# Nanobody design against a RovC-like DNA binding domain

The target is a T6SS transcription factor RovC-like DNA binding domain-containing protein from Alphaproteobacteria.

Target sequence: MPKPELNPEIVEDVPWSETITDYDERHLIVYLRLLDAVAAGASDEAMSRIVLGIDPAREAERSRNALASHLRRARWMSDNGYRHLLTTGAH

Starting nanobody, numbered sequentially along the chain: QVQLVESGGGLVQAGGSLRLSCAASGLTSSIAVVGWFRQAPGKEREFVAAIFSNGRTNYADSVKGRFTISRDNSKNTQYLQMNSLKPEDTAVYYCAALAVYEGEDPYYKVYWGQGTQVTVSS

The two are predicted to dock like this:
């Protein structure tokens, strides 16, 4: 399994699976930062610029698409994915 | 190194309550999620409950409405309040934590406690 990365490459559309993917493993920190930012009430523009590294003024469509897909995946990680990591790490 | 120590297990009558604690020590990292798993003799370990760094919680269907997980970040301790206990809840309960290290070479690691016995008599 790949290691998490501080500044991983950001795709527009997160690969979706009902299990944890290699993409998810590299993006564990990104998902955590997004979940924290949502809880703190950060704007979409701030999350895209600061967490994803995408400038919404320069790349508006990519910013919206990438943020939406990563937020959706981060929510799934919170509900399911991190739990699976706990189980796998125990074995 | 992070160590997890469970406490609060014991023998209780059906319908009763117990509160389990999981204290973390040796903290040098962010804890992304902490949770409880349980294992009855001859059965596979199963998920019970988890609480994430942002406060979100998740529960196994078999314990929803009866168990509540909570966290006291000032004490690096999490709690599992178990109400309306049934004989089927009898198991060794394990605390687990996912730590994420965000340094120059980031990684994650899962830590487990030694377990605490919960026995629910009818």
């Amino acid at each position: 399994m790949p290691k998490p990365e501080l500044n991983p490459e950001i795709v527009e559309d997160v690969p979706w699976s009902e299990t944890i993917t290699d993409y998810d493993e590299r993006h564990l920190i990104v998902y955590l930062r997004l979940l924290d930012a949502v809880a703190a009430g950060a704007s979409d523009e701030a999350m895209s610029r600061i967490v994803l590294g995408i400038d919404p003024a320069r790349e508006a469509e990519r910013s919206r698409n990438a943020l939406a897909s990563h937020l959706r995946r981060a929510r799934w990680m919170s509900d399911n994915g991190y739990r699976h990591l706990l189980t796998t790490g125990a074995h | 190194q992070v160590q997890l120590v469970e406490s609060g297990g014991g023998l209780v009558q059906a319908g009763g309550s117990l509160r389990l604690s999981c204290a973390a020590s040796g903290l040098t990292s962010s804890i992304a999620v902490v949770g409880w798993f349980r294992q009855a003799p001859g059965k596979e370990r199963e998920f019970v409950a988890a609480i994430f760094s942002n406060g979100r919680t998740n529960y196994a269907d078999s314990v929803k409405g009866r168990f509540t997980i909570s966290r006291d970040n000032s004490k690096n301790t999490q709690y599992l309040q178990m109400n309306s206990l049934k004989p089927e809840d009898t198991a060794v309960y394990y605390c687990a934590a996912l730590a994420v290290y965000e340094g120059e070479d980031p990684y994650y690691k899962v830590y487990w406690g030694q377990g605490t016995q919960v026995t629910v008599s009818s």

All structures and binding effects described here are computed predictions, not measurements.

Variant 1. A96→S/L98→Y is predicted to destabilize the complex severely. In the parent (here the starting design), L98 of CDR3 rests against the target's Y82, L85 and L86, while A96 only grazes target L86. The variant has no reliable binding pose, so its new contacts are unknown. A rigid tyrosine ring may be too large for the space that leucine fills, although the serine could also contribute. The parent is kept.

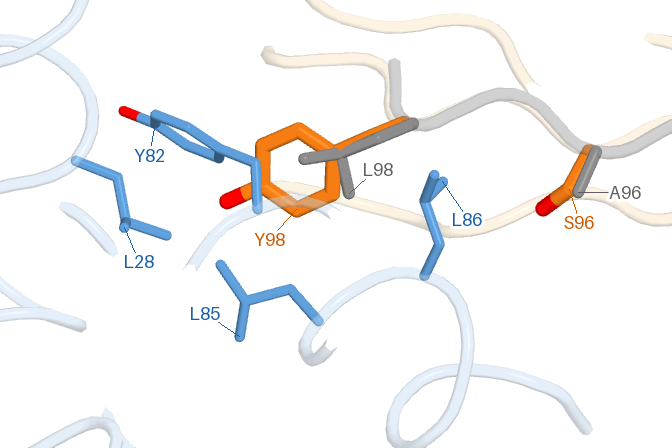
L98→Y and A96→S near target L28, Y82, L85 and L86, with old side chains in gray, new ones in orange and target residues in blue. Each close-up shows one of several predicted models, with close polar atoms joined by dashes; a bond that most other predictions lack is treated as absent in the text.

Variant 2. With F52→Y/R56→W in CDR2, predicted affinity decreases. Y52 keeps the contacts of phenylalanine with target S78 and Y82 and adds a hydrogen bond to the S78 backbone. W56 gives up arginine's salt bridge to target D79 and hydrogen bond to S78, and lies against L35, V38 and A39 instead. Binder N54 gains contacts with target L35 and A39, while binder N58 loses its hydrogen bond to target R83. With gains and losses on both sides, the contacts do not show which mutation is responsible. Neither is retained.

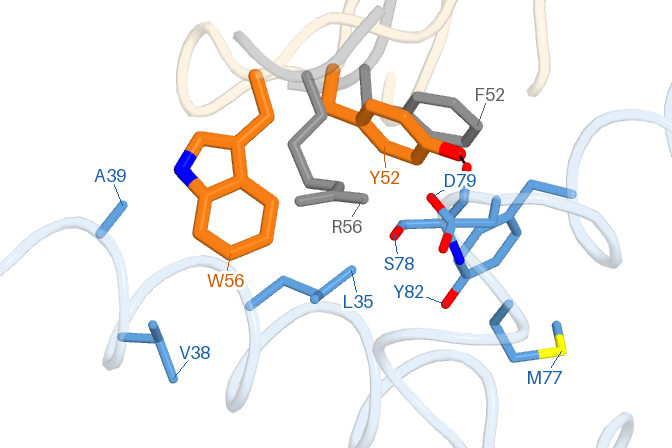
F52→Y and R56→W with target L35, V38, A39, S78, D79 and Y82.

Variant 3. G103→D/Y108→W/V110→N, all in CDR3, is predicted to bind more tightly. W108 loses the tyrosine's hydrogen bond to target E25, but keeps P4, L28 and L85 and also reaches M1. Where V110 made only packing contacts with target L86 and G89, N110 hydrogen bonds to the backbone of L85, L86 and T88. These residues lie at the end of a helix, where exposed backbone groups plausibly welcome an amide partner. Framework W112 also gains a hydrogen bond to the target's L86 backbone and a contact with T87. D103 stays peripheral, and the bond from binder N58 to target R83 is lost. This variant becomes the parent.

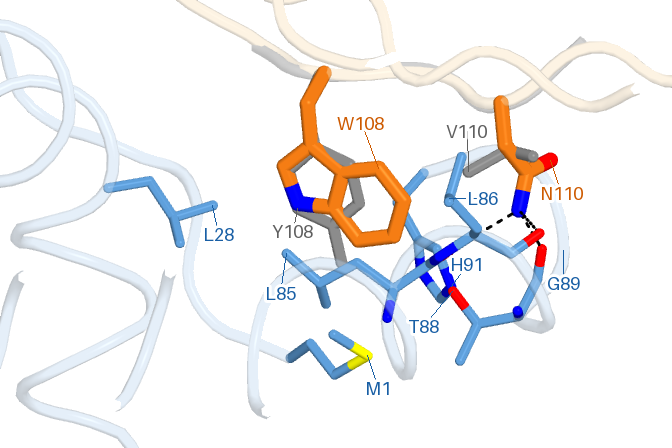
Y108→W and V110→N with target M1, L28, L85, L86, T88 and G89.

Variant 4. Y107→E/W108→Y/N110→V is expected to hurt binding. It restores the starting residues at 108 and 110. Y108 recovers its hydrogen bond to target E25, but V110 cannot make the side-chain hydrogen bonds of asparagine, and binder W112 loses contact with target T87. Position 107 only brushes the target's N-terminus with either side chain. The result supports the value of W108 and N110 as a pair, though the added glutamate prevents a clean comparison. The parent is unchanged.

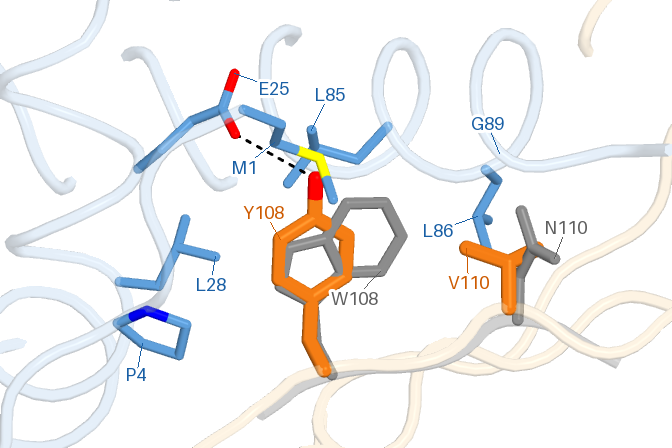
W108→Y and N110→V with target M1, P4, E25, L28, L85 and L86.

Variant 5. F52→K/S53→E is predicted to bind far more weakly. In the parent, F52 lays its ring against target S78 and Y82, and S53 sits at the edge of contact with target D36. No dependable pose emerges for the variant. Lysine replaces a flat hydrophobic surface with a flexible charged chain, and glutamate brings a negative charge near D36. Either could account for the loss, and both are discarded.

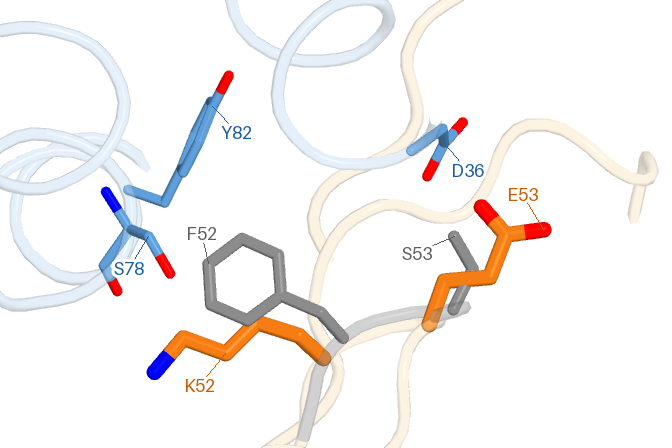
F52→K and S53→E near target D36, S78 and Y82.

Variant 6. Predicted affinity decreases sharply for A97→D/L98→V. The variant cannot be placed on the target with confidence. Valine is shorter than leucine and branches close to the backbone, so it may fail to span target Y82, L85 and L86. A97 has only a marginal contact with target L86, but an aspartate there could put a charge in a poorly solvated spot at the base of CDR3. The parent stays.

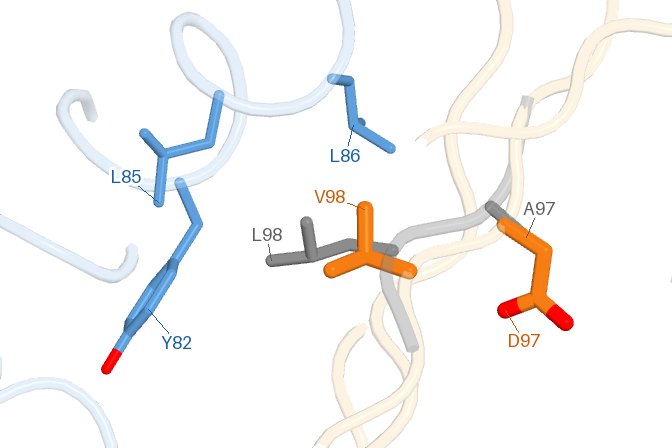
L98→V and A97→D, overlaid on the parent's pose, with target Y82, L85 and L86.

Variant 7. L98→M/P106→M/W108→L is predicted to destabilize the complex strongly. M98 reaches the same target residues as leucine. M106 keeps target L6 and I29 but loses the proline's contacts with P4 and E5, and L108 trades target L85 for I29. Elsewhere in CDR3, V100 leaves target L32, and E102 loses both its contact with I29 and its salt bridge to R33. New contacts from binder S53 to target D36 and binder N110 to target M1 do not compensate. The spread of losses suggests that the loop shifts without its rigid proline and broad tryptophan. None of the mutations is carried forward.

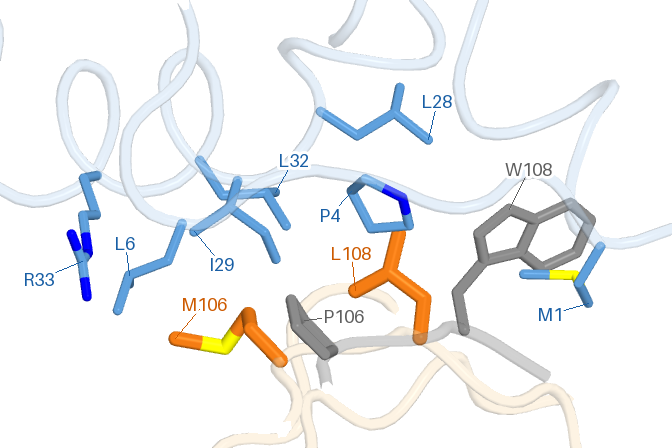
W108→L and P106→M with target M1, P4, L6, L28, I29, L32 and R33.

Variant 8. A97→I/W108→Q is expected to hurt considerably. I97, like alanine, hardly meets target L86. Of the tryptophan's partners on the target (M1, P4, L28 and L85), Q108 retains only L28. Binder N110 loses its hydrogen bond to the T88 backbone, and binder W112 loses its hold on L86 and T87, although binder A32 gains a contact with target Y82. A smaller, polar side chain seems a poor fit for the hydrophobic surface around 108, but the bulkier I97 could also disturb the loop. The parent is retained.

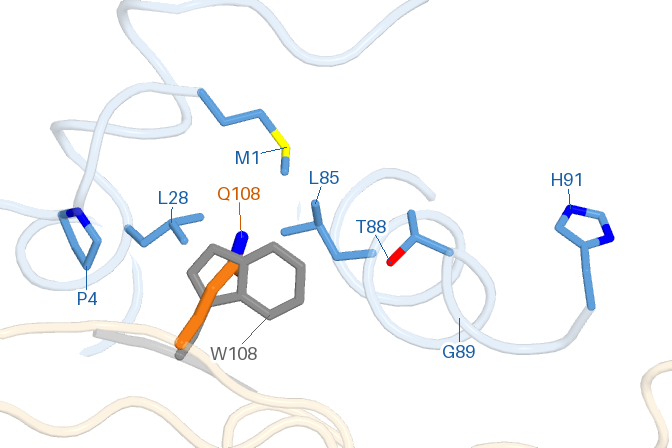
W108→Q with target M1, P4, L28, L85 and T88.

Variant 9. R56→F/K109→F is predicted to stabilize the complex. R56 forms a salt bridge with target D79 and a hydrogen bond with S78, but also sits close to the like charge of R75. F56 exchanges this mixed environment for hydrophobic contact with target L35 and A39. Binder N54 gains a hydrogen bond to target D36, and binder V33 loses its packing against target L86. Position 109 has no persistent target contact before or after, so F56 is the likelier contributor, though it is not isolated. Tryptophan reaches the same patch in variant 2, which suggests that its greater size or the accompanying Y52 is the problem there. This variant is the new parent.

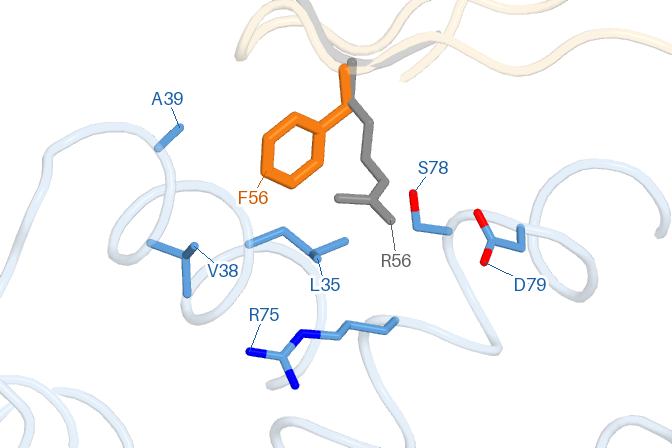
R56→F with target L35, V38, A39, R75, S78 and D79.

Variant 10. For D103→M/N110→Y, the prediction is much weaker binding. The variant has no well-defined pose. D103 makes only a glancing contact with target L6, so position 110 is the more likely cause. A tyrosine ring probably cannot reproduce the close hydrogen bonds of asparagine to the backbone of target L85, L86 and T88, and it may crowd that segment. Both mutations are dropped.

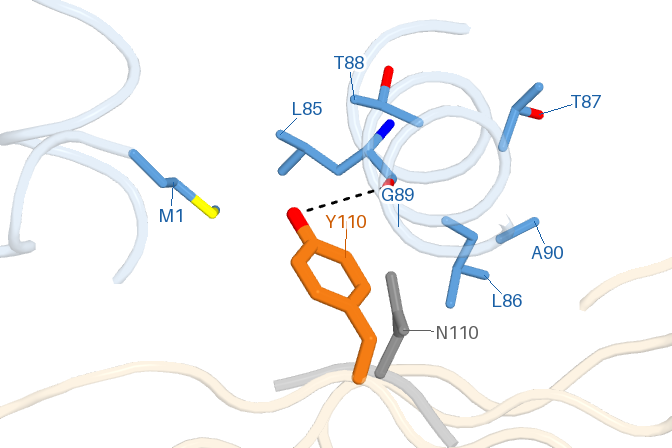
N110→Y beside target M1 and the stretch from L85 to A90.

Variant 11. L98→N/E102→D brings a large decrease in predicted affinity. Again the binder has no reliable placement. Asparagine puts a polar amide where leucine meets target Y82, L85 and L86. Aspartate keeps the charge of E102 but is one carbon shorter, which may compromise both the salt bridge to target R33 and the contact with I29. The two effects cannot be separated, and the parent stands.

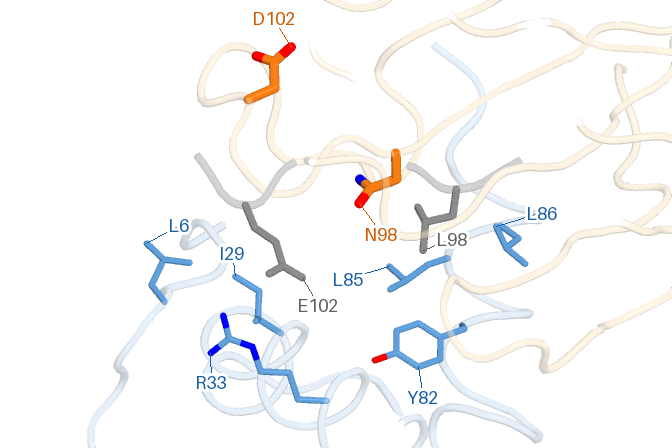
L98→N and E102→D with target I29, R33, Y82, L85 and L86.

Variant 12. E102→V/P106→F is predicted to destabilize the complex greatly. No convincing pose is found. Valine cannot form the salt bridge to target R33. Phenylalanine removes the proline's backbone constraint and places a large ring where a compact one fits among target P4, E5, L6 and I29. As in variant 7, replacing P106 accompanies a heavy loss, but in neither case does it change alone. The parent is kept.

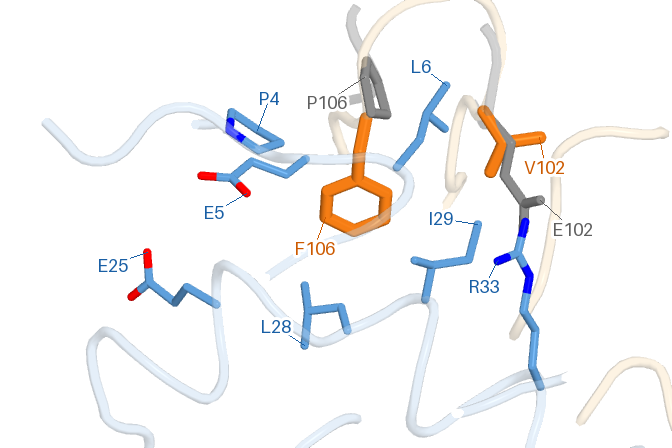
P106→F and E102→V with target P4, E5, L6, I29 and R33.

Variant 13. F52→K/N110→D is expected to hurt binding badly. As with the lysine in variant 5, the binding pose is undetermined. The variant removes the ring that in this parent contacts target L32, S78 and Y82. Aspartate matches asparagine in size but lacks its hydrogen bond donor, so it would probably be unfavorable facing backbone carbonyls around target L85, L86 and T88. Since K52 may be enough to explain the outcome, the effect of D110 remains uncertain. Neither mutation is adopted.

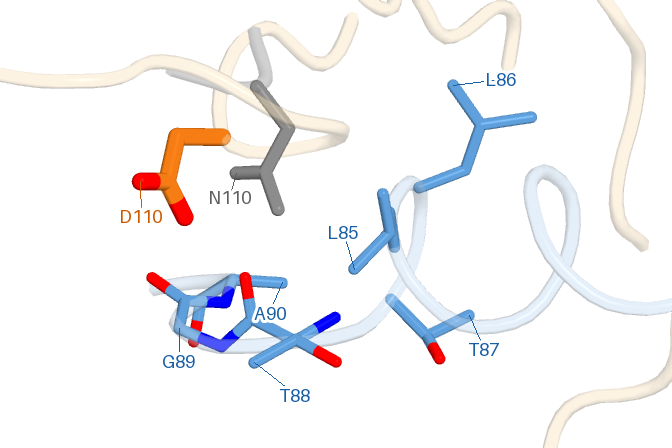
N110→D, overlaid on the parent's pose, with target L85 through A90.

Variant 14. With A32→R/Y107→N, predicted affinity increases. In CDR1, the binder's R32 keeps the alanine's contact with the target's L32 and adds a salt bridge to target D36. Arginine suits this spot, with an aliphatic stem for the leucine and a charged tip for the acid one helical turn away. N107 settles against target K3, which tyrosine only skimmed, while binder V100 loses contact with target I29. The salt bridge is the most obvious explanation, but N107 may share in the gain. The variant becomes the parent.

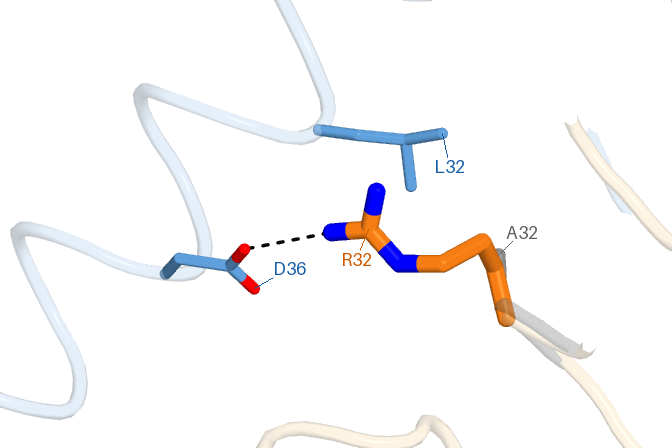
A32→R with target L32 and D36.

Variant 15. V33→I/S53→R leaves predicted affinity about the same. I33 in CDR1 makes a firmer contact with target Y82 than valine does, with no evident benefit. Position 53 has no consistent contact with the target as either serine or arginine. The parent remains in place.

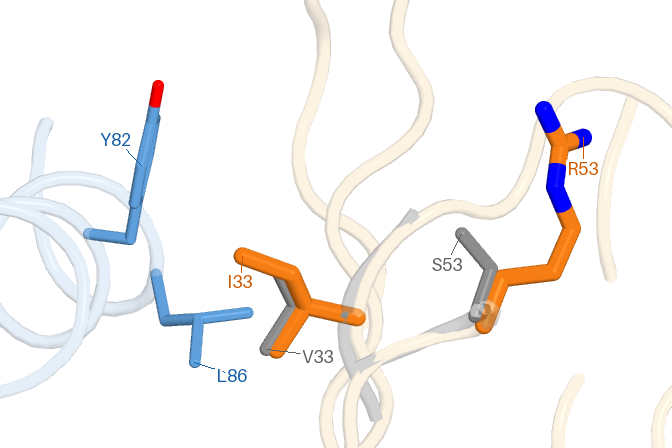
V33→I and S53→R with target Y82 and L86.

Variant 16. S29→F/S53→R is expected neither to help nor to hurt appreciably. Position 29 of CDR1 makes no lasting target contact with either side chain. R53 approaches target D36 only marginally and forms no salt bridge, perhaps because binder R32 already pairs with that acid. Binder P106 loses contact with target L6. The mutations are not carried forward.

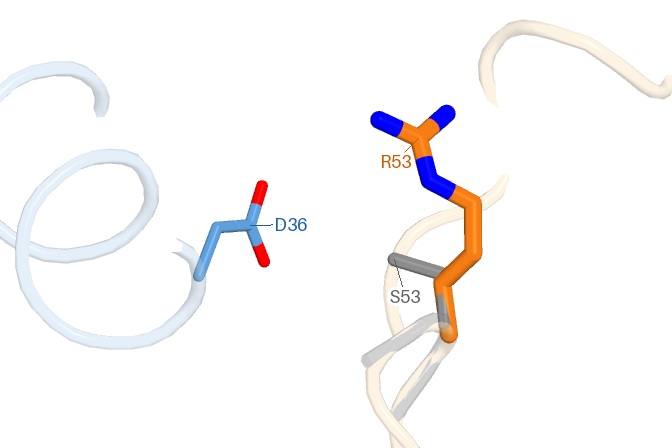
S53→R near target D36.

The best design overall is variant 14, which is predicted to bind far more tightly than the starting nanobody, with a confidently modelled interface. It carries A32→R/R56→F/G103→D/Y107→N/Y108→W/K109→F/V110→N.

Final sequence: QVQLVESGGGLVQAGGSLRLSCAASGLTSSIRVVGWFRQAPGKEREFVAAIFSNGFTNYADSVKGRFTISRDNSKNTQYLQMNSLKPEDTAVYYCAALAVYEDEDPNWFNYWGQGTQVTVSS

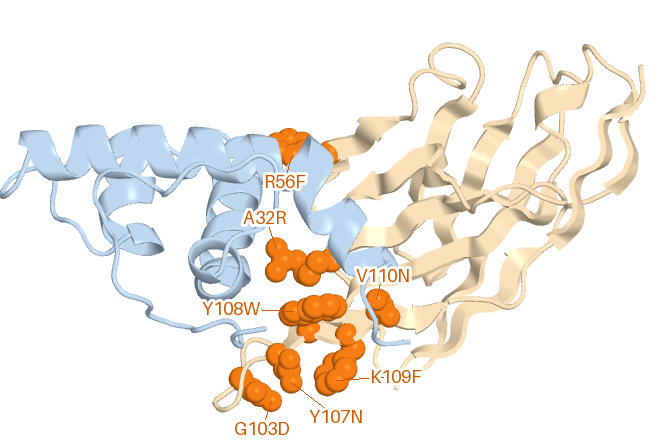
The final complex, with the target in pale blue, the binder in pale orange and the side chains that differ from the start as orange spheres.

For this target, the predictions favor a hydrophobic center with well-placed polar contacts around it. In CDR3, they favor leucine at 98 against target Y82, L85 and L86, a compact proline at 106 against P4 and L6, and tryptophan at 108 across M1, P4, L28 and L85. Position 110 suits a small neutral amide that can bond to the target's backbone at L85, L86 and T88, supported by framework F37 and W112 around L86 and T87. In CDR2, phenylalanine is favored both at 52, against target L32, S78 and Y82, and at 56, against L35, V38 and A39. At the rim, the modelled salt bridges join binder R32 to target D36, binder E102 to target R33 and binder D105 to target K3.

The predictions argue against lysine at 52, replacing L98 or P106, shortening E102, putting a smaller side chain at 108, and placing a bulky or acidic residue at 110. The mutations tried at 29, 33 and 53 offer no predicted gain. Because every variant combines mutations, these preferences for individual positions are inferences.